A binder for this site on lactoylglutathione lyase from Bacteroidota faces a mixed chemical problem. The target's helices and loops set acidic side chains beside nonpolar ones, and the binder has to cover the nonpolar surface while paying for any water it strips from charged groups. The candidate is a 67-residue minibinder that presents three strands to the site. Every structure and every outcome described here is a computed prediction, not a measurement.

Target sequence: MNIKLQSITPNLMVENIDETIAYYEDVFGFTLLRTVPDKGDLDWAMMKRNEVILMFQTKRSLASEIPALQSRKPGSGTTLYIKMKGVQKLFEEIESKTEIVAELEHTFYDTKEFSVMDLNGYVITFAEDMEE

Starting binder sequence: SPMEELEGKELESVAYKPNGRPPMVYVFYREIGSDGFLKFIFFLFESREEAERFVEEVEREIERQRQ

Folding the sequences together gives this model.
């Protein structure tokens, strides 16, 4: 039997989960799949766009599960790199809705990419490999 | 004006990013008479002073609407 990793899903610490859901739906077109609890004050949410899945968890809930995270702030220590198709179109759709921290650029290693800072301070780079 | 864009909306909260370039404010809301999902409008300001005045106006309106 071989060890096989099958997927990775970031679980991001957030300040306000309802605001984060609204932001990811409206800016990045993610769809809410699941929450805990199902109703009321949410602790955790799972969102998806195509094959990309993200989870979000309130600082309160996450720090209660993992006390070492009590002193951490949302948005630090991790960035996300999301490979995609249609990066030019995404940039045009969202540049007026969010903070662009790196403008759309064609890199010397043949990608088109741009970076945003989300509501919580996470930097996300959207990148498309260009074909010859 | 920024406050005019909020007319007709049930305001929920405001998120202020003073260190953005320029300063940034997100105002979260629901459409009046709807129990619908939370939405937001994104605002950019030329200075922190302008952004902070807007945040104060939004916070006062949120409080007014809750009464």
């Amino acid at each position: 039997m071989n060890i096989k990793l099958q997927s990775i899903t970031p679980n991001l610490m957030v300040e306000n989960i309802d605001e984060t859901i609204a932001y990811y739906e409206d800016v990045f077109g993610f769809t809410l799949l699941r929450t805990v609890p199902d109703k009321g004050d949410l602790d955790w949410a799972m969102m998806k766009r195509n094959e990309v899945i993200l989870m979000f968890q309130t600082k309160r809930s996450l720090a209660s599960e993992i006390p070492a995270l009590q002193s951490r702030k949302p948005g630090s220590g991790t960035t996300l790199y999301i490979k995609m198709k249609g990066v030019q179109k995404l940039f045009e759709e969202i540049e007026s809705k969010t903070e662009i921290v790196a403008e759309l650029e064609h890199t010397f290693y043949d990608t088109k990419e741009f970076s945003v800072m989300d509501l919580n301070g996470y930097v996300i780079t959207f990148a498309e490999d260009m074909e010859e | 004006s920024p406050m005019e864009e909020l007319e007709g909306k049930e305001l929920e909260s405001v998120a202020y990013k003073p260190n953005g370039r320029p300063p940034m404010v997100y105002v979260f809301y629901r459409e009046i008479g709807s129990d619908g999902f939370l939405k937001f409008i994104f605002f950019l300001f030329e200075s922190r002073e302008e952004a902070e005045r807007f945040v104060e106006e939004v916070e006062r309106e949120i409080e007014r609407q809750r009464q």

On the binder's first strand, Ser13 hydrogen-bonds to target Glu19, and Lys17 to the backbone of target Leu119. On the second, Met24 meets target Glu99, Tyr26 lies against target Tyr23 and Leu119, and Phe28 against target Glu19, Ala22 and Leu119. Binder Leu38, in a loop, touches target Asp18 and Glu19. On the third strand, Phe40 covers target Ala22, Tyr23, Asp26 and Val27, while Phe42 rests on target Lys97 and Thr98.

Each step edits the binder and is compared with the parent sequence, meaning the best design up to that point.

Problem 1. Does A15R with L44R reduce binding to the target?

Solution. No, predicted binding increases greatly, and this variant becomes the parent sequence. On the first strand, Ala15 only grazes target Glu19 and Leu119, whereas Arg15 lies against both and forms a salt bridge with Glu19. On the third strand, Leu44 has no lasting contact, whereas Arg44 hydrogen-bonds to the backbone of target Glu95 and Thr98. Arginine's reach and hydrogen-bond donors plausibly suit both places, though this step cannot divide the credit.

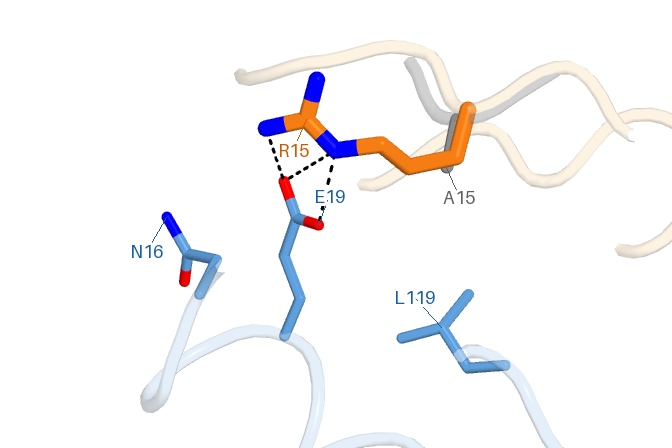
A15R beside target Asn16, Glu19 and Leu119, with the old side chain gray, the new one orange and target residues blue. Dashes in these pictures mark polar contacts in a single prediction; some don't hold up in repeat predictions, and the text doesn't count them.

Problem 2. Is the variant with Y26F and F42M likely to gain or lose affinity?

Solution. It is predicted to lose affinity, so the parent sequence stays. Binder Phe26 still meets target Tyr23 and Leu119, and Met42 still meets target Lys97 and Thr98, but binder Arg44 loses its hydrogen bond to the Thr98 backbone. Removing a hydroxyl, or trading a rigid ring for a flexible chain, may loosen the fit even when the neighbours stay the same.

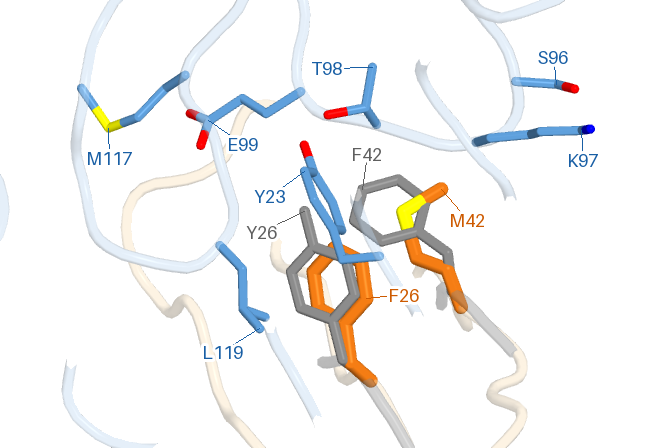
Y26F and F42M with target residues including Tyr23, Lys97, Thr98 and Leu119.

Problem 3. Are R15K and Y26H tolerated together without loss of affinity?

Solution. No, modelled affinity falls sharply. Binder Lys15 keeps the salt bridge to target Glu19 but lacks arginine's packing there and against Leu119. Binder His26 keeps target Tyr23 and bonds to the Lys97 backbone, but also leaves Leu119. The binder shifts: its Arg21 pairs with target Glu103, while its Phe28 loses Leu119 and other contacts rearrange. Uncovering that leucine probably costs more than the new polar contacts return.

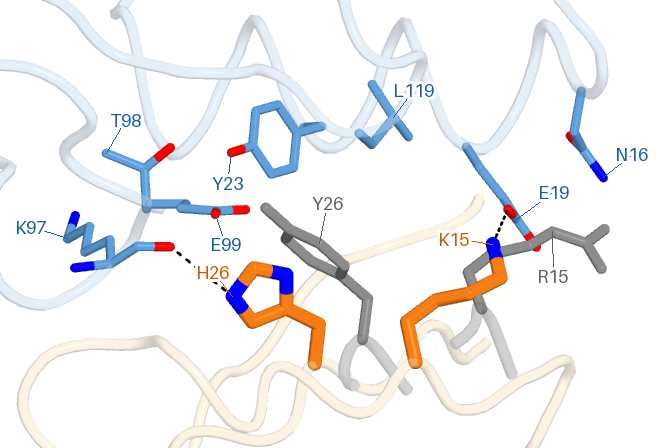
R15K and Y26H with target residues including Glu19, Tyr23, Lys97 and Leu119.

Problem 4. Does F28H reduce binding to the target?

Solution. Yes, predicted binding drops steeply. In the parent sequence, Phe28 on the second strand lies against target Glu19 and Leu119. With histidine, the binder cannot be placed reliably, so its new contacts are unknown. A smaller, more polar ring is presumably a poorer partner for leucine and the carbon stem of glutamate.

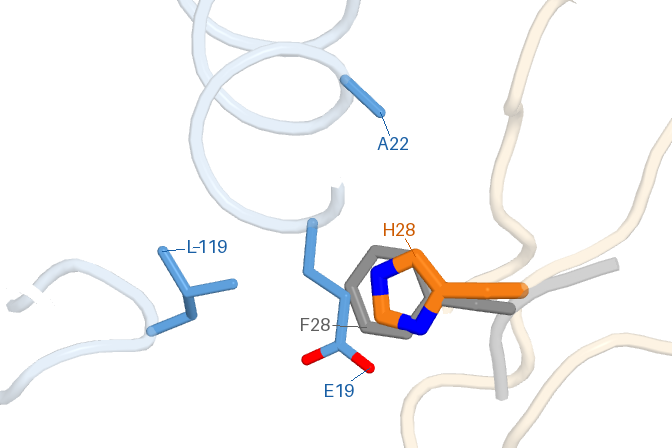
F28H beside target Glu19, Ala22 and Leu119.

Problem 5. Assess the F28K variant: is it likely to gain or lose affinity?

Solution. It is expected to lose a great deal. Lysine could in principle pair with target Glu19, yet no dependable bound arrangement emerges. A complementary charge apparently cannot replace the ring's packing against Glu19 and Leu119.

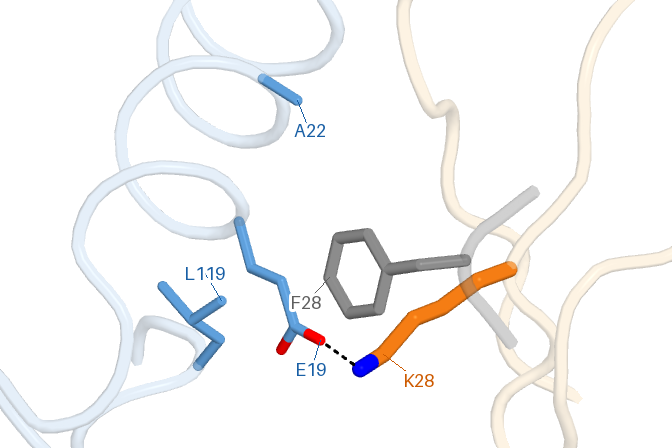
F28K with target Glu19, Ala22 and Leu119.

Problem 6. Is F28Y tolerated without loss of affinity?

Solution. No, the computed loss is large, and the binder's placement is again uncertain. Tyrosine keeps the ring that meets target Glu19 and Leu119 and adds only a hydroxyl. This suggests that the spot lacks either the room or a hydrogen-bond partner for that group.

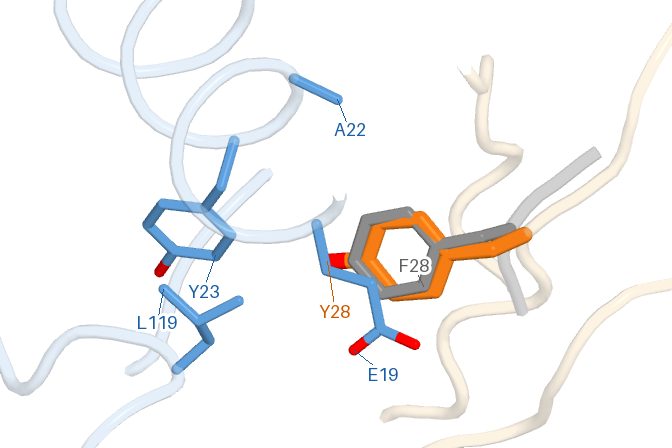
F28Y among target Glu19, Ala22, Tyr23 and Leu119.

Problem 7. Does R44I reduce binding to the target?

Solution. Yes, it greatly reduces predicted binding. Isoleucine's side chain cannot donate the hydrogen bonds that binder Arg44 gives to the backbone of target Glu95 and Thr98, and it finds no stable contact of its own. Binder Arg15 gains bonds to target Asn120 and the Leu119 backbone, evidently without compensating. This single edit indicates that Arg44 matters in its own right.

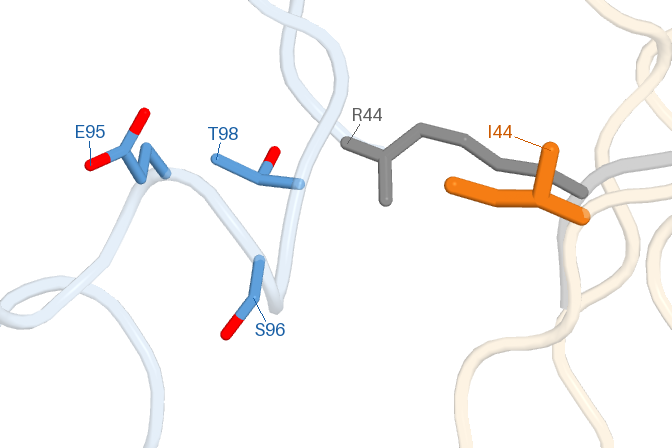
R44I beside target Glu95, Ser96 and Thr98.

Problem 8. Is the variant with F28K and F40I likely to gain or lose affinity?

Solution. It is predicted to lose heavily, and no trustworthy complex results. The edits remove two binder rings, one against target Glu19 and Leu119 and the other across the target helix at Ala22, Tyr23, Asp26 and Val27. Since F28K alone is already very damaging, the effect of Ile40 cannot be judged.

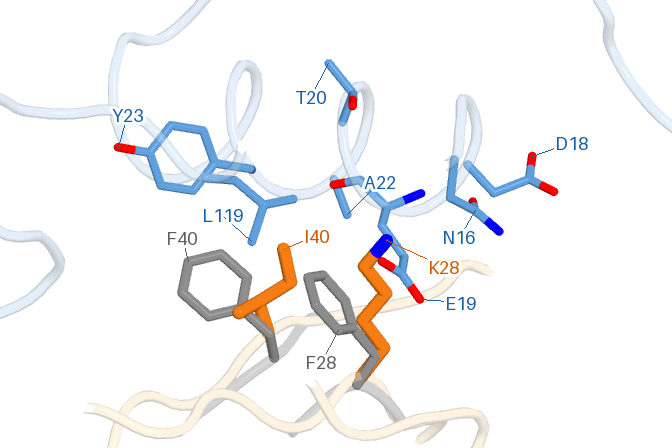
F28K and F40I laid onto the parent sequence's pose, near target Glu19, Ala22, Tyr23 and Leu119.

Problem 9. Are S13N and G20K tolerated together without loss of affinity?

Solution. No, much of the modelled affinity is lost. In the parent sequence, Ser13 hydrogen-bonds to target Glu19, and Gly20, in a loop, just brushes target Glu99. The variant has no reliable placement from which to read contacts. Asparagine may fit the serine's bonding geometry poorly, or lysine may disturb the loop.

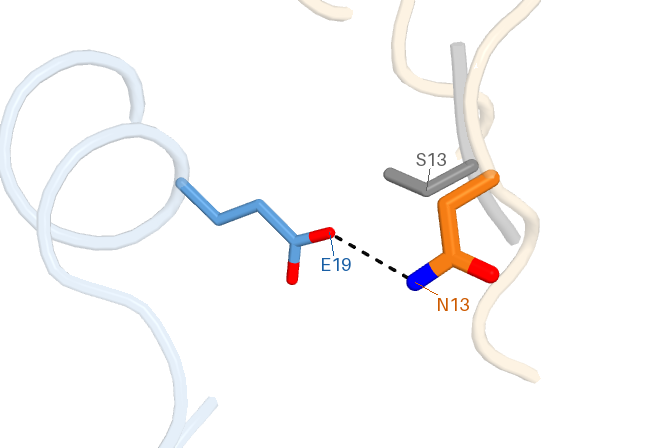
S13N beside target Glu19.

Problem 10. Does R21E with F42Y reduce binding to the target?

Solution. Yes, computed binding is far weaker. Binder Arg21, in a loop, lightly touches target Glu99, whereas Glu21 makes no lasting contact and may be repelled. Binder Tyr42 keeps target Lys97 but trades Thr98 for packing and a hydrogen bond with Ser96. Binder Met24 and Tyr26 gain contacts with Lys97, but Arg44 loses both backbone bonds. That loss may contribute, and either edit could cause it.

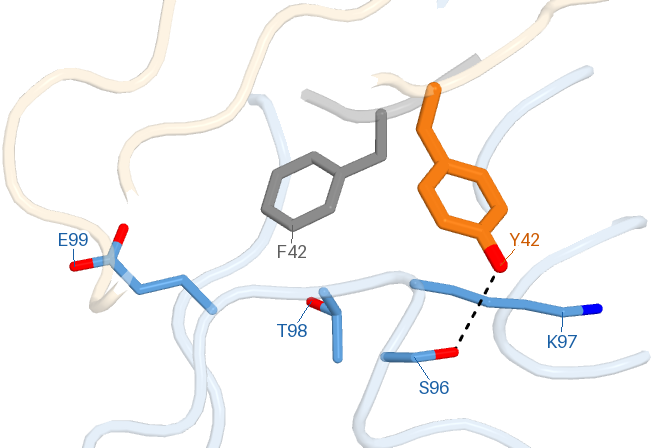
F42Y with target Ser96, Lys97, Thr98 and Glu99.

Problem 11. Assess the S13Y variant: is it likely to gain or lose affinity?

Solution. A large loss is predicted. Like serine, binder Tyr13 hydrogen-bonds to target Glu19, and it adds packing there, so the local contacts do not explain the result. Binder Phe28, however, loses target Leu119, hinting that bulk on the first strand unsettles packing on the second.

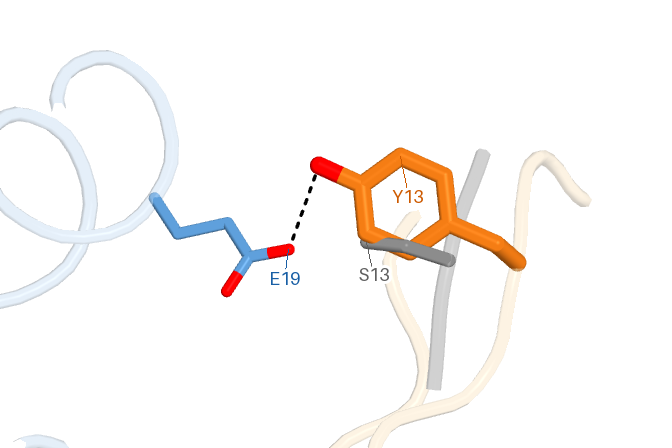
S13Y beside target Glu19.

Problem 12. Is F28E tolerated without loss of affinity?

Solution. No, expected affinity falls steeply, and the binder finds no convincing position. Glutamate removes the ring from target Leu119 and would put a negative charge beside target Glu19. Repulsion may add to the damage, but lysine also fares badly here, so lost nonpolar packing is the likelier common cause.

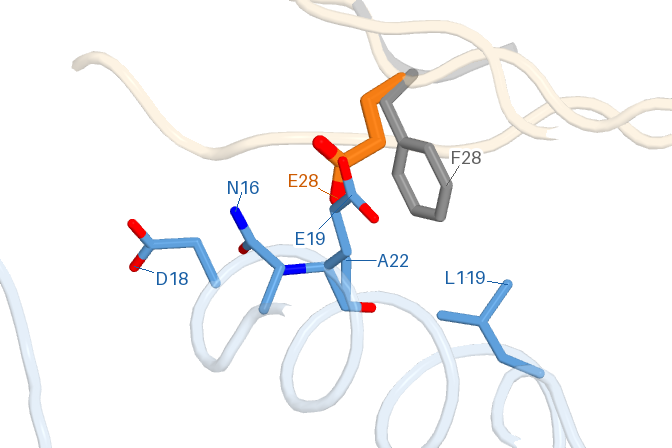
F28E laid onto the parent sequence's pose, near target Asp18, Glu19, Ala22 and Leu119.

Problem 13. Does K17N with F40H reduce binding to the target?

Solution. Yes, predicted binding is much reduced. In the parent sequence, Lys17 bonds to the backbone of target Asp118, while the shorter Asn17 scarcely reaches Met117 and Asp118. Binder His40 keeps target Tyr23 and Asp26 and hydrogen-bonds to the latter, but gives up Ala22 and Val27. Binder Arg15 also leaves target Leu119. Both lost reach and lost nonpolar cover could be responsible.

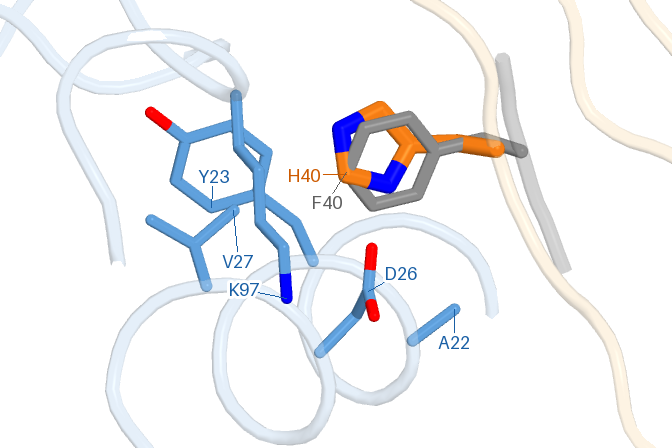
F40H among target Ala22, Tyr23, Asp26, Val27 and Lys97.

Problem 14. Is the variant with M24R and F40K likely to gain or lose affinity?

Solution. It is computed to lose a great deal. Binder Met24 lies against target Glu99, and Phe40 against the target helix bearing Asp26, so positive charges might seem suitable. Yet no reliable complex is obtained. These positions may serve mainly through nonpolar packing, although the two edits cannot be separated.

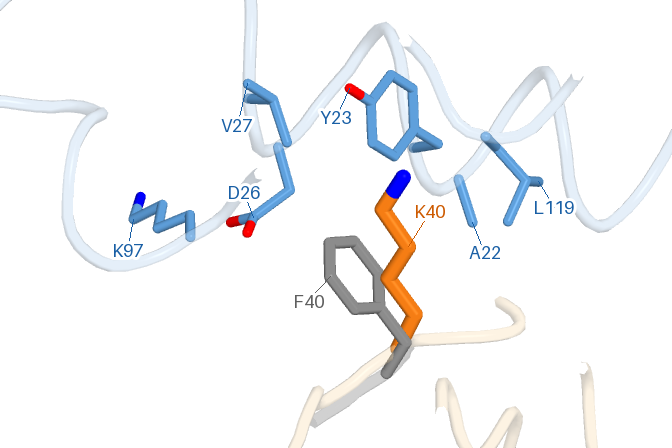
F40K laid onto the parent sequence's pose, near target Ala22, Tyr23, Asp26 and Val27.

Problem 15. Is F37R tolerated without loss of affinity?

Solution. Yes, and predicted affinity even improves, so F37R joins A15R and L44R in the parent sequence. Binder Phe37 sits in a loop without a consistent target partner, whereas Arg37 forms a salt bridge with Glu25 on the target helix. The charge probably helps because it adds an interaction without sacrificing any packing at the interface.

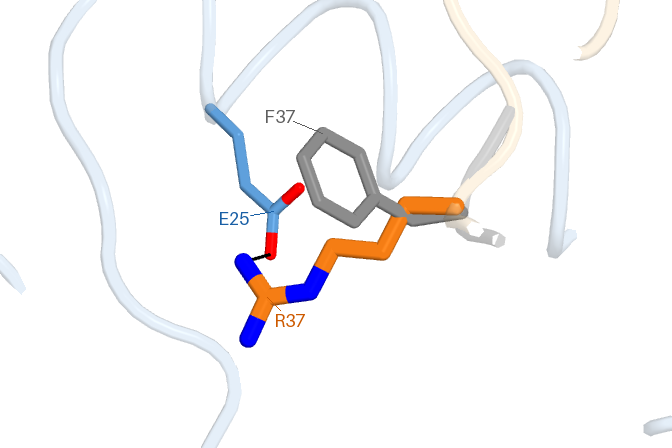
F37R beside target Glu25.

Problem 16. Does R44A reduce binding to the target?

Solution. Yes, it reduces modelled binding, and Arg44 stays. Alanine gives up the hydrogen bonds to the backbone of target Glu95 and Thr98 and puts nothing in their place. Both a small and a bulky nonpolar replacement now fall short, which points to arginine's reach and donor groups as the useful features.

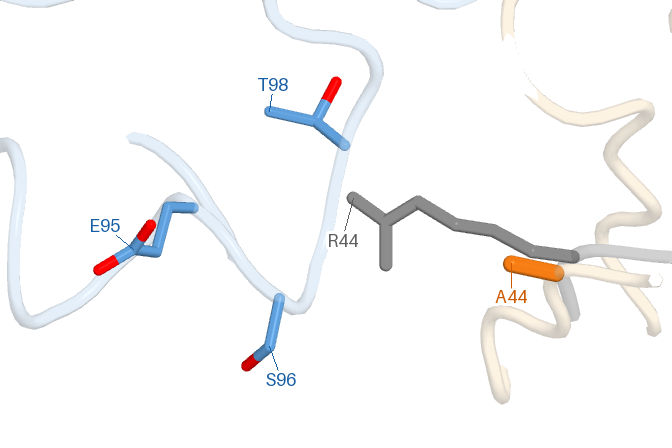
R44A beside target Glu95, Ser96 and Thr98.

Problem 17. Assess the G20A variant: is it likely to gain or lose affinity?

Solution. It is predicted to gain affinity, and G20A enters the parent sequence. Binder Ala20 rests against target Glu99, which glycine only skims. Binder Met24 moves from Glu99 to target Lys97 and Thr98, and Tyr26 gains a bond to the Lys97 backbone, while Phe40 loses target Val27 and Phe42 loses Thr98. The methyl group may help by filling a small gap or by stiffening the loop.

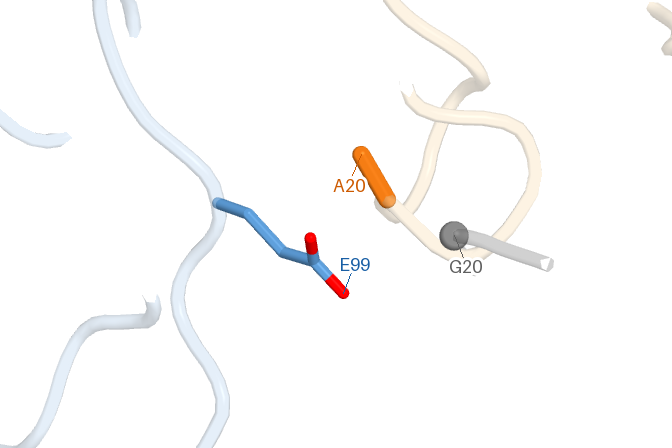
G20A beside target Glu99.

Problem 18. Are F28L and K39F tolerated together without loss of affinity?

Solution. No, the predicted loss is large, and the bound arrangement is uncertain. Binder Leu28 stays nonpolar but lacks the flat ring that meets target Glu19 and Leu119. Binder Lys39, on the third strand, has only glancing contact with target Ala22 before the edit. Earlier steps make F28L the natural suspect, but K39F may share the blame.

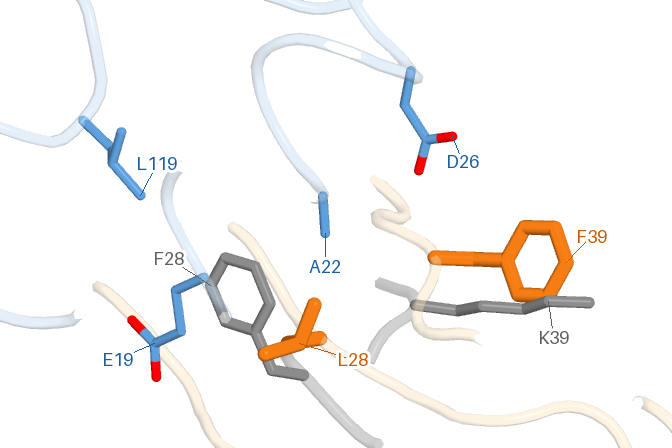
F28L and K39F with target Glu19, Ala22, Asp26 and Leu119.

Problem 19. Does E4A with E59K reduce binding to the target?

Solution. No, computed binding holds about level, and the parent sequence is kept. Binder positions 4 and 59 lie in the first and second helices, and neither engages the target before or after. Making the binder more positive away from the interface seems to offer little.

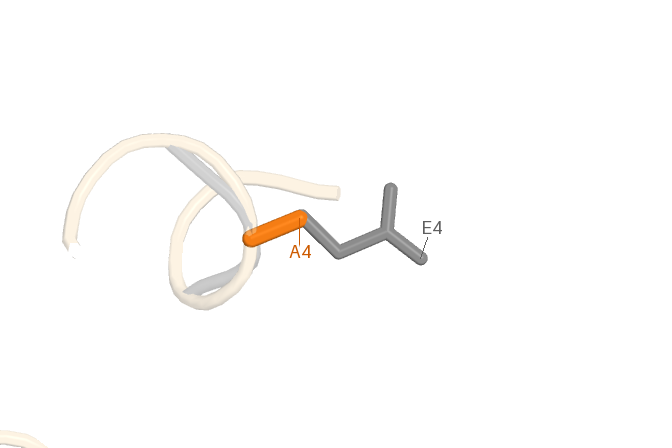
E4A, with no target residue close enough to be drawn.

The best design overall comes from step 17. It carries A15R, G20A, F37R and L44R, ranks far above the start and has a confidently predicted interface.

Final binder sequence: SPMEELEGKELESVRYKPNARPPMVYVFYREIGSDGRLKFIFFRFESREEAERFVEEVEREIERQRQ

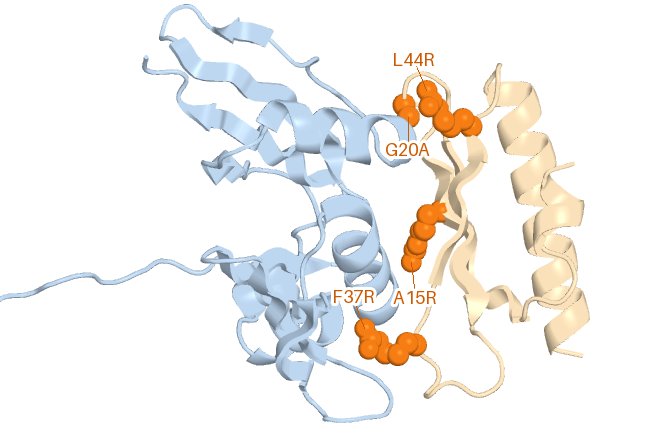
The whole final complex, with the target pale blue, the binder pale orange and side chains that differ from the start as orange spheres.

Against this target, the predictions favor an aromatic centre on the binder's strands. Phe28, against target Glu19 and Leu119, has the clearest support, since even tyrosine fares badly there. Binder Tyr26 covers target Tyr23 and Leu119 and bonds to the Lys97 backbone, Phe40 covers target Ala22, Tyr23 and Asp26, and Phe42 meets target Ser96 and Lys97. These three rings, along with binder Met24 and Lys17, appear worth keeping, though they are replaced only in paired edits.

Around that centre, the predictions favor arginine where a partner is within reach: binder Arg15 for target Glu19, Arg37 for target Glu25, and Arg44 for the target stretch from Glu95 to Thr98. Arg44 bonds to that backbone in earlier models but rests against Ser96 in the final one, so its exact contact is less certain. Small side chains suit two other binder positions, with Ser13 bonding to target Glu19 and Ala20 touching target Glu99.

The predictions argue against swapping central rings for polar or charged groups, even beside an acidic target residue, against bulk at binder position 13, and against nonpolar side chains at position 44. They favor added charge where it reaches a specific partner and leaves the packing around target Leu119 intact.